Biochemist: The target is a PaaI family thioesterase from Phascolarctobacterium: MMTNEEIKIYLNERCLANEFAKNCGMRIEAVKEHGIVMSMPITKALTNIYGIAHGGSLTTLADTCIGLTCFVFGKRVVTINMTMNFLKGLKEGERAVATSKILHKGHSTFMGEAVITNAAGELMAKCSGTFFVIGENKDLTEHW

The starting nanobody, numbered sequentially, is: EVQLVESGGGLVQAGGSLRLSCVASGISIDDSIMAWYRQPPGNERDWVATIWVDVIFYADSVKGRFTVSRDNAKNTLYLQMNSLEPEDTATYYCWDQEDDIWGQGTLVTVSS

The predicted pose of the binder on its target:
Amino acid sequence: MMTNEEIKIYLNERCLANEFAKNCGMRIEAVKEHGIVMSMPITKALTNIYGIAHGGSLTTLADTCIGLTCFVFGKRVVTINMTMNFLKGLKEGERAVATSKILHKGHSTFMGEAVITNAAGELMAKCSGTFFVIGENKDLTEHW
Amino acid sequence: EVQLVESGGGLVQAGGSLRLSCVASGISIDDSIMAWYRQPPGNERDWVATIWVDVIFYADSVKGRFTVSRDNAKNTLYLQMNSLEPEDTATYYCWDQEDDIWGQGTLVTVSS
């Protein structure tokens, strides 16, 4: 059974090595029981016309955060739905920090949420979503 | 209900050190996003540091001098303050992000 530190390394090296994740600059900061912490720098490429984080950029971070949490449960998932509430703007140069938790683990679905804060912990956005199980993650047994 | 109680403040000469404690009840600090803030006399509250699990971000003004840690068994968050400067004089508060709960604060006075 992998430790939380080993899982963090695995997720960063295997799950976030793709070009989309690299271009966003997403990384796993911590793994805890039934949740993960991810961060993403708000670069110019990720801002909207007002110079704050694009809603899609934050949605990407939240989706990845919850989806990888399901992956640590040993399940490959696809997103069914997400609801985002954007509460405060993150400016270029800030770092978005997403913290996930799983609210419901069903046979075929997961329900999860993520809160997005700035580096100081102030709430910037909140996400809830439902994810559909499409298979097993062969590299992990259910960790939690 | 969530309660946070800070302690460990006091008077210290510049260059000195203090360790502040924040004892939590009603939450597990292991599961919480927690922060230290400080309010200098007559000024607004300033962010000091925030911890997620074992990841900590610090304000630039305290990087390298202050360290956050926690003891999950005692449900206590710590702020180790080294190389203190008179500008660090403030009432220090811990904060629980989820419930938006603050402690009562502990006063740190750094004399020249």
């Amino acid at each position: 059974m992998m430790t939380n530190e080993e899982i963090k390394i695995y997720l960063n090296e295997r799950c976030l090595a793709n070009e989309f994740a690299k271009n966003c600059g997403m990384r796993i900061e911590a793994v805890k029981e039934h949740g993960i912490v991810m961060s993403m720098p708000i670069t110019k490429a990720l801002t909207n016309i007002y110079g704050i984080a694009h809603g899609g950029s934050l949605t990407t971070l939240a989706d990845t955060c919850i989806g990888l949490t399901c992956f640590v449960f040993g399940k490959r998932v696809v997103t069914i739905n997400m609801t985002m509430n954007f509460l405060k703007g993150l400016k270029e140069g800030e770092r978005a920090v997403a913290t996930s938790k799983i609210l419901h683990k069903g046979h075929s679905t997961f329900m999860g949420e993520a809160v997005i804060t700035n580096a100081a912990g102030e709430l910037m956005a909140k996400c809830s979503g439902t994810f559909f199980v499409i298979g097993e993650n062969k590299d992990l047994t259910e960790h939690w | 209900e969530v309660q946070l109680v800070e302690s460990g403040g006091g008077l210290v000469q510049a260059g000195g050190s203090l360790r502040l404690s924040c004892v939590a009840s009603g939450i597990s600090i292991d599961d919480s996003i927690m922060a230290w803030y400080r309010q200098p006399p007559g000024n607004e509250r300033d962010w000091v540091a925030t911890i997620w699990v074992d990841v900590i971000f610090y304000a630039d003004s305290v990087k390298g001098r202050f360290t956050v840690s926690r003891d999950n068994a005692k449900n206590t968050l710590y702020l180790q303050m080294n190389s203190l400067e008179p500008e660090d004089t403030a009432t220090y508060y811990c904060w629980d992000q989820e419930d938006d709960i603050w402690g009562q604060g502990t006063l740190v006075t750094v004399s020249s």

Structural biologist: All structures and binding effects here are model predictions, so experiments might show something different.

Biochemist: Say we put Thr50Leu into the binder. Gain, loss or no real change?

Structural biologist: A large predicted loss. Thr50, in CDR2, rests against the target's Ala120 and hydrogen-bonds to its backbone. Leucine is bulkier and has no hydroxyl, which may explain why no reliable pose emerges.

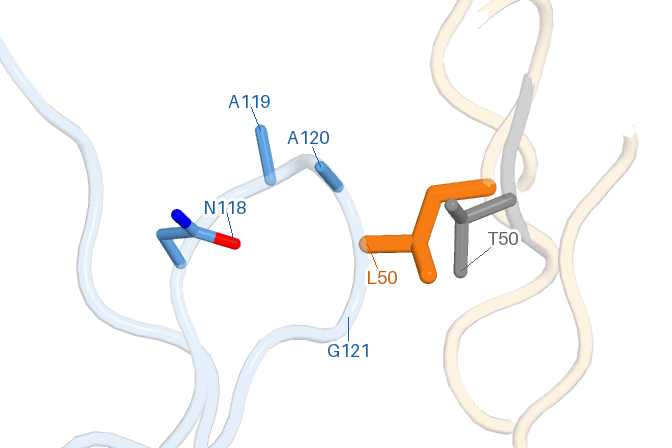
Thr50Leu overlaid on the earlier pose near Ala119 and Ala120, with the old side chain gray, the new one orange and target residues blue. Throughout, dashed lines are the polar contacts of just the one model drawn; the text goes by what most predictions agree on, which may be fewer bonds.

Biochemist: Which binds more tightly, the Phe57Leu variant or the running best?

Structural biologist: The running best, still the starting design, is predicted to. Phe57 in CDR2 covers the target's Arg95, Val97 and Ala119, while leucine reaches only Ala119. Hydrogen bonds appear elsewhere, but apparently cannot make up for the ring.

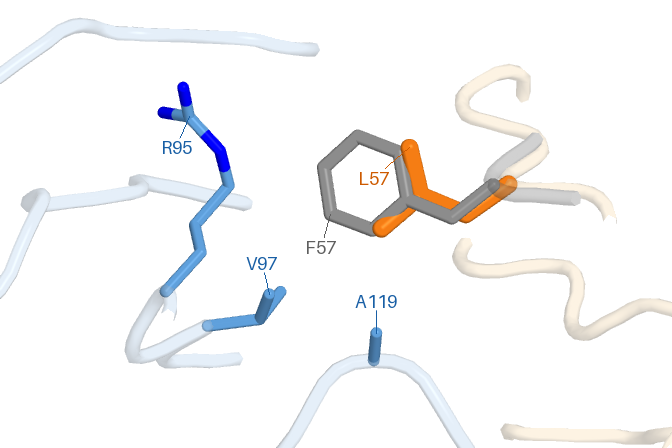
Phe57Leu with the target's Arg95, Val97 and Ala119.

Biochemist: Does Val53Asn weaken or strengthen the grip?

Structural biologist: It weakens the modelled grip greatly, leaving the placement uncertain. Val53 in CDR2 lies against the target's Ala30 and Lys32, a contact that probably suits a nonpolar side chain better than an amide.

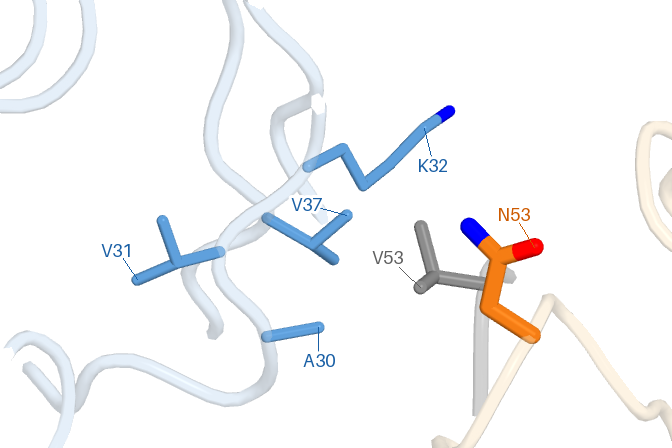
Val53Asn with the target's Ala30, Lys32 and Val37.

Biochemist: Suppose we introduce Phe57Ile. Gain, loss or neither?

Structural biologist: A large computed loss, with no dependable pose. Like leucine, isoleucine lacks the flat ring that spans the target's Arg95, Val97 and Ala119. Its branching next to the backbone may make the fit poorer still.

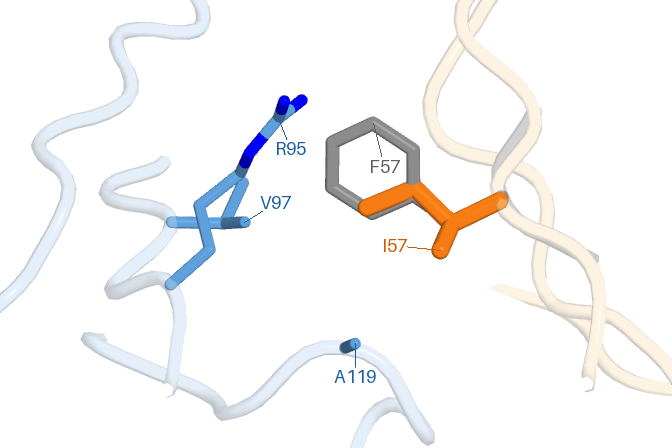
Phe57Ile beside the target's Arg95, Val97 and Ala119.

Biochemist: Between Trp52Ile and the running best, which holds more tightly?

Structural biologist: Trp52Ile is predicted to, and becomes the running best. At this CDR2 position, isoleucine keeps tryptophan's contacts with the target's Val37 and Val97 but gives up Ala119. The binder's Thr50 gains a hydrogen bond to the Ala119 backbone, Val53 reaches Val37, and Asp54 leaves the like-charged target residue Glu5, though Phe57 loses Arg95. A smaller side chain may let the loop settle better.

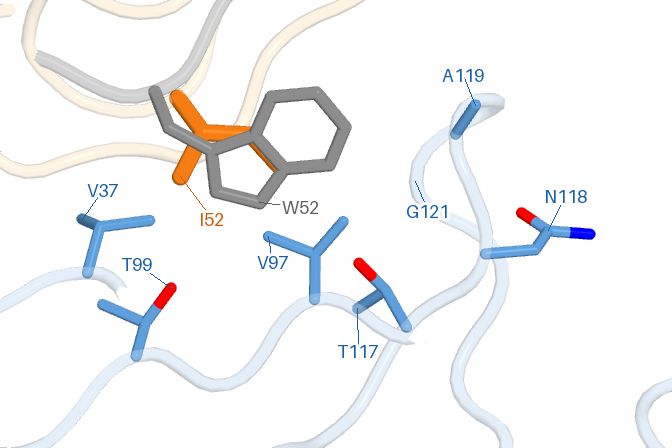
Trp52Ile with the target's Val37, Val97 and Ala119.

Biochemist: Is the grip stronger or weaker with Phe57Tyr?

Structural biologist: Stronger in the prediction, so it carries forward. Tyrosine keeps the target's Val97 and Ala119, regains Arg95 and adds a hydrogen bond to Glu29, plausibly anchoring the ring. The pose shifts: the binder's Asp31 engages the target's Lys32 and Glu33, while Thr50 lets go of Ala120 and Ile52 of Val97.

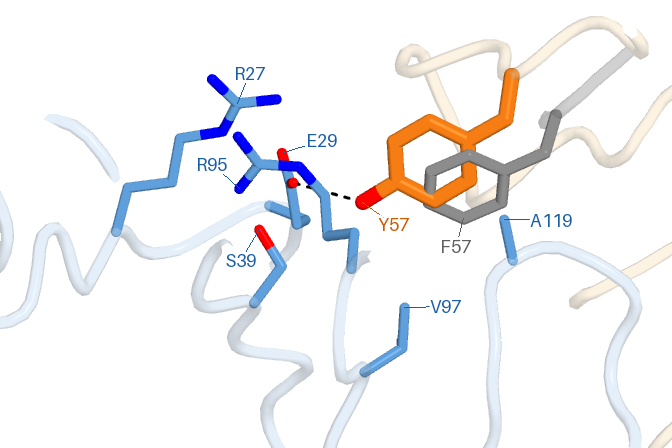
Phe57Tyr with the target's Glu29, Arg95, Val97 and Ala119.

Biochemist: Say we add Val55Glu. Does binding rise, fall or hold?

Structural biologist: It is expected to fall sharply, and the pose becomes unreliable. Val55 in CDR2 leans on the target's Glu29. A glutamate there would likely set one negative charge against another.

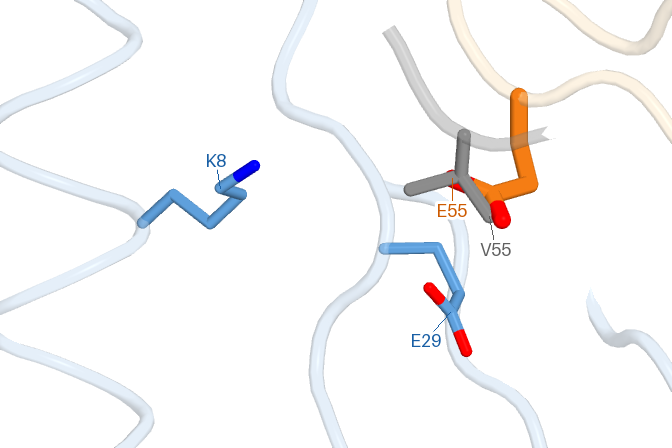
Val55Glu near the target's Lys8 and Glu29.

Biochemist: Compare Ile52Asn with the running best. Which is tighter?

Structural biologist: Neither; they look equivalent in the model, so isoleucine stays. Asparagine still touches the target's Val37 and adds a hydrogen bond to Thr99. The binder's Thr50 regains Ala120, but Asp31 loses its hold on Lys32, including a salt bridge. These changes may roughly cancel.

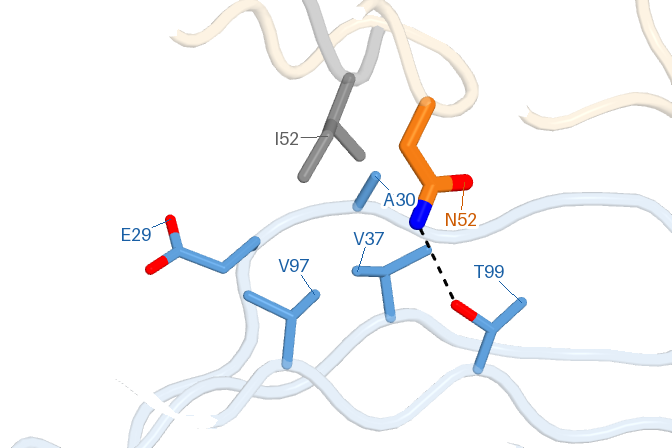
Ile52Asn with the target's Val37, Val97 and Thr99.

Biochemist: On the current background, does Thr50Leu loosen or tighten the grip?

Structural biologist: It loosens the predicted grip greatly, again without a credible pose. Thr50 now hydrogen-bonds to the backbone of the target's Ala119, something leucine's side chain cannot do.

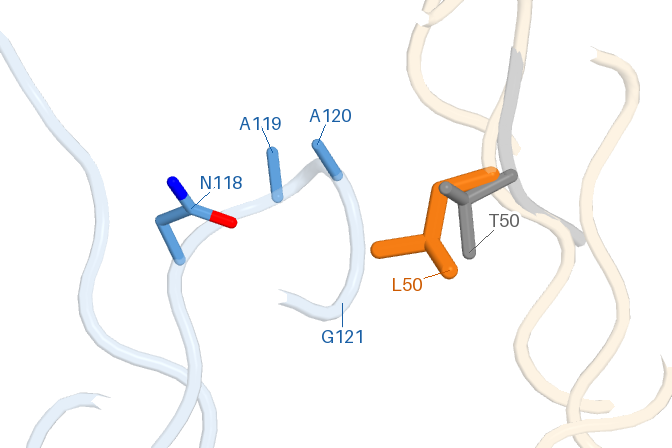
Thr50Leu superimposed on the earlier pose, near the target's Ala119 and Ala120.

Biochemist: Suppose we make Ile29Leu in the binder. Gain, loss or no change?

Structural biologist: A predicted gain, and it joins the running best. Neither residue at this CDR1 position touches the target consistently. Elsewhere, Gln97 in CDR3 meets the target's Gly121, and the binder's Asp54, which had been near Glu5 again, moves away. The effect seems indirect, and the contacts do not reveal its cause.

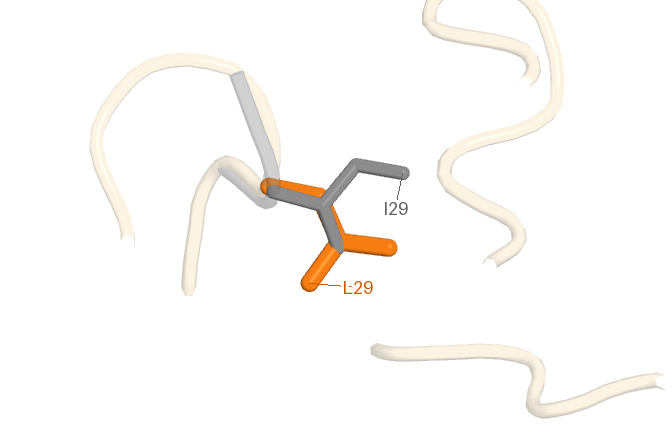
Ile29Leu, with no target residue close enough to be drawn.

Biochemist: Which binds better, the Tyr57Phe variant or the running best?

Structural biologist: The running best, by prediction. Removing the hydroxyl costs the hydrogen bond to the target's Glu29 and the contact with Arg95, and the binder's Gln97 leaves Gly121. This supports the idea that the hydroxyl positions the ring.

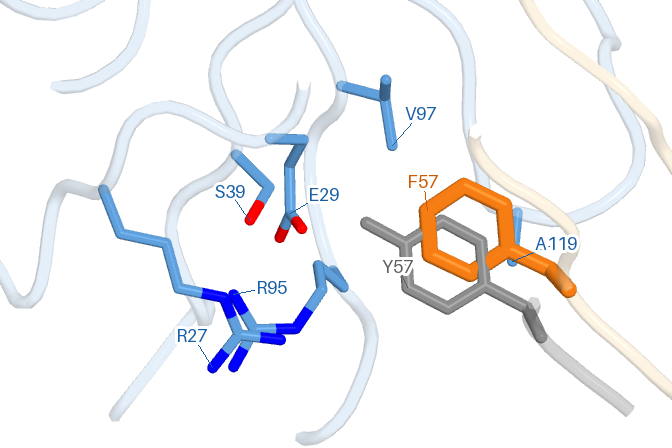
Tyr57Phe with the target's Glu29, Arg95, Val97 and Ala119.

Biochemist: Does Thr50Phe strengthen or weaken the hold?

Structural biologist: It weakens the computed hold severely, and no convincing pose remains. The ring cannot replace threonine's hydrogen bond to the target's Ala119 backbone and probably crowds that loop.

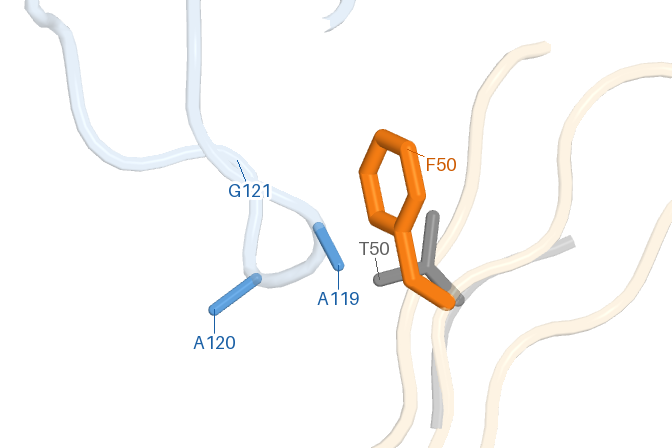
Thr50Phe laid onto the earlier pose, near the target's Ala119, Ala120 and Gly121.

Biochemist: Say we introduce Tyr57Met. Gain, loss or neither?

Structural biologist: A predicted loss. Methionine keeps the target's Val97 and Ala119 but misses Glu29 and Arg95. The pose shifts, bringing the binder's Thr50 onto Ala120 while Asp31 loses hydrogen bonds to Lys32 and Glu33. Hydrophobic contact alone seems insufficient to match tyrosine.

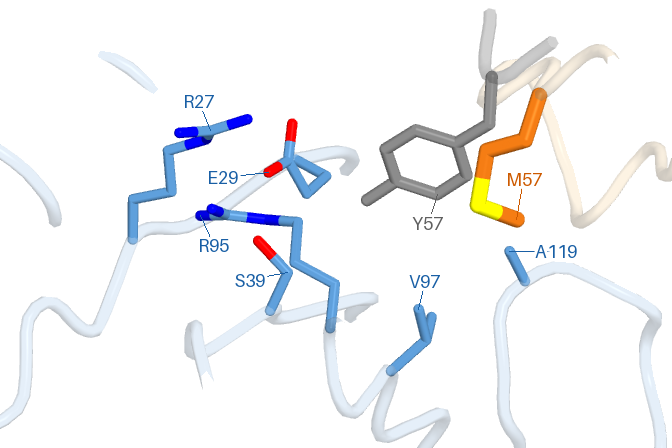
Tyr57Met beside the target's Glu29, Arg95, Val97 and Ala119.

Biochemist: Set Asp31Asn against the running best. Which is tighter?

Structural biologist: Neither; predicted binding is about the same, and aspartate stays. At this CDR1 position, asparagine keeps the backbone hydrogen bond to the target's Lys32 and the bond to Glu33's backbone. It loses the salt bridge to Lys32 and packing against both, so the charge appears dispensable.

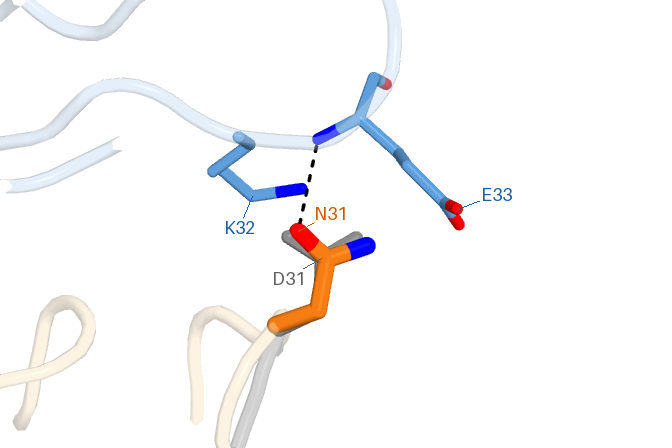
Asp31Asn with the target's Lys32 and Glu33.

Biochemist: Is the grip weaker or stronger with Thr50Pro?

Structural biologist: Far weaker in the model, with no trustworthy pose. Proline is small, but it has no hydroxyl for the target's Ala119 backbone and may distort the binder's strand. Bulk alone therefore seems not to explain this position's sensitivity.

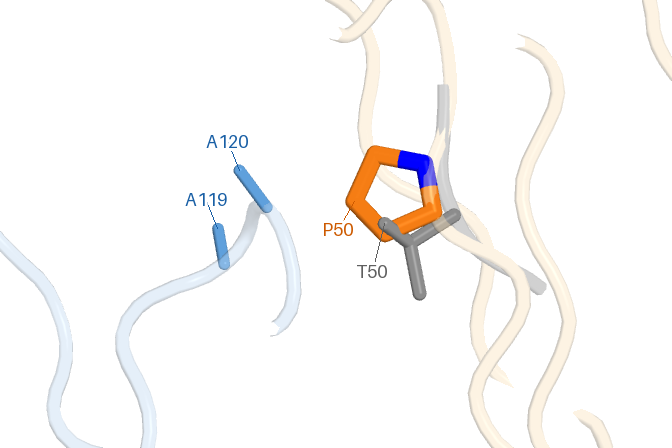
Thr50Pro overlaid on the earlier pose, near the target's Ala119 and Ala120.

Biochemist: Suppose we put in Asp31Tyr. Gain, loss or no change?

Structural biologist: A large predicted loss. Tyrosine retains the backbone hydrogen bond to the target's Lys32 and touches Asn4, but loses the salt bridge, the packing and the bond to Glu33. The binder's Asp54 also approaches the target's Glu5. Since asparagine is tolerated, bulk or the missing Glu33 bond is a likelier cause than charge.

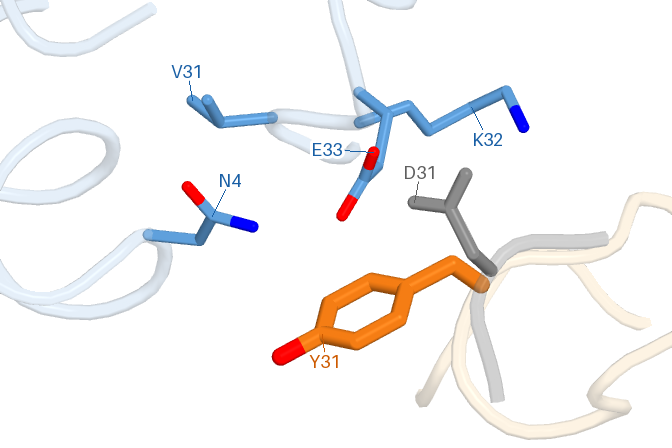
Asp31Tyr with the target's Asn4, Lys32 and Glu33.

Biochemist: Which design comes out best overall?

Structural biologist: Ile29Leu/Trp52Ile/Phe57Tyr, which has a confidently modelled interface and is predicted to bind far better than the start.

Its sequence is: EVQLVESGGGLVQAGGSLRLSCVASGISLDDSIMAWYRQPPGNERDWVATIIVDVIYYADSVKGRFTVSRDNAKNTLYLQMNSLEPEDTATYYCWDQEDDIWGQGTLVTVSS

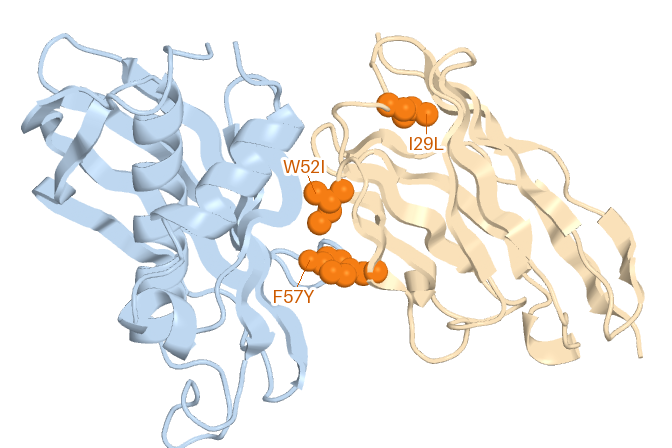
The final complex, with the target pale blue, the binder pale orange and side chains that differ from the start as orange spheres.

Biochemist: What does this target want from a binder?

Structural biologist: The predictions favor an interface built around CDR2. Binder position 57 does best with tyrosine, whose ring covers the target's Arg95, Val97 and Ala119 while its hydroxyl reaches Glu29. Position 50 favors threonine, bonded to the Ala119 backbone. Position 52 prefers isoleucine to tryptophan against Val37, and accepts asparagine. The valines at 53 and 55 are worth keeping against the target's Ala30, Lys32 and Glu29.

In CDR1, position 31 suits a short polar side chain beside the target's Lys32 and Glu33, and leucine helps at 29, apparently indirectly. The binder's Tyr37, Trp47, Trp95 and Gln97 meet the target loop from Ala119 to Gly121, and its Glu98 pairs with Lys32, though no variant tests these.

The models disfavor leucine, phenylalanine or proline at binder position 50, asparagine at 53, a negative charge at 55, nonaromatic side chains at 57 and a bulky ring at 31.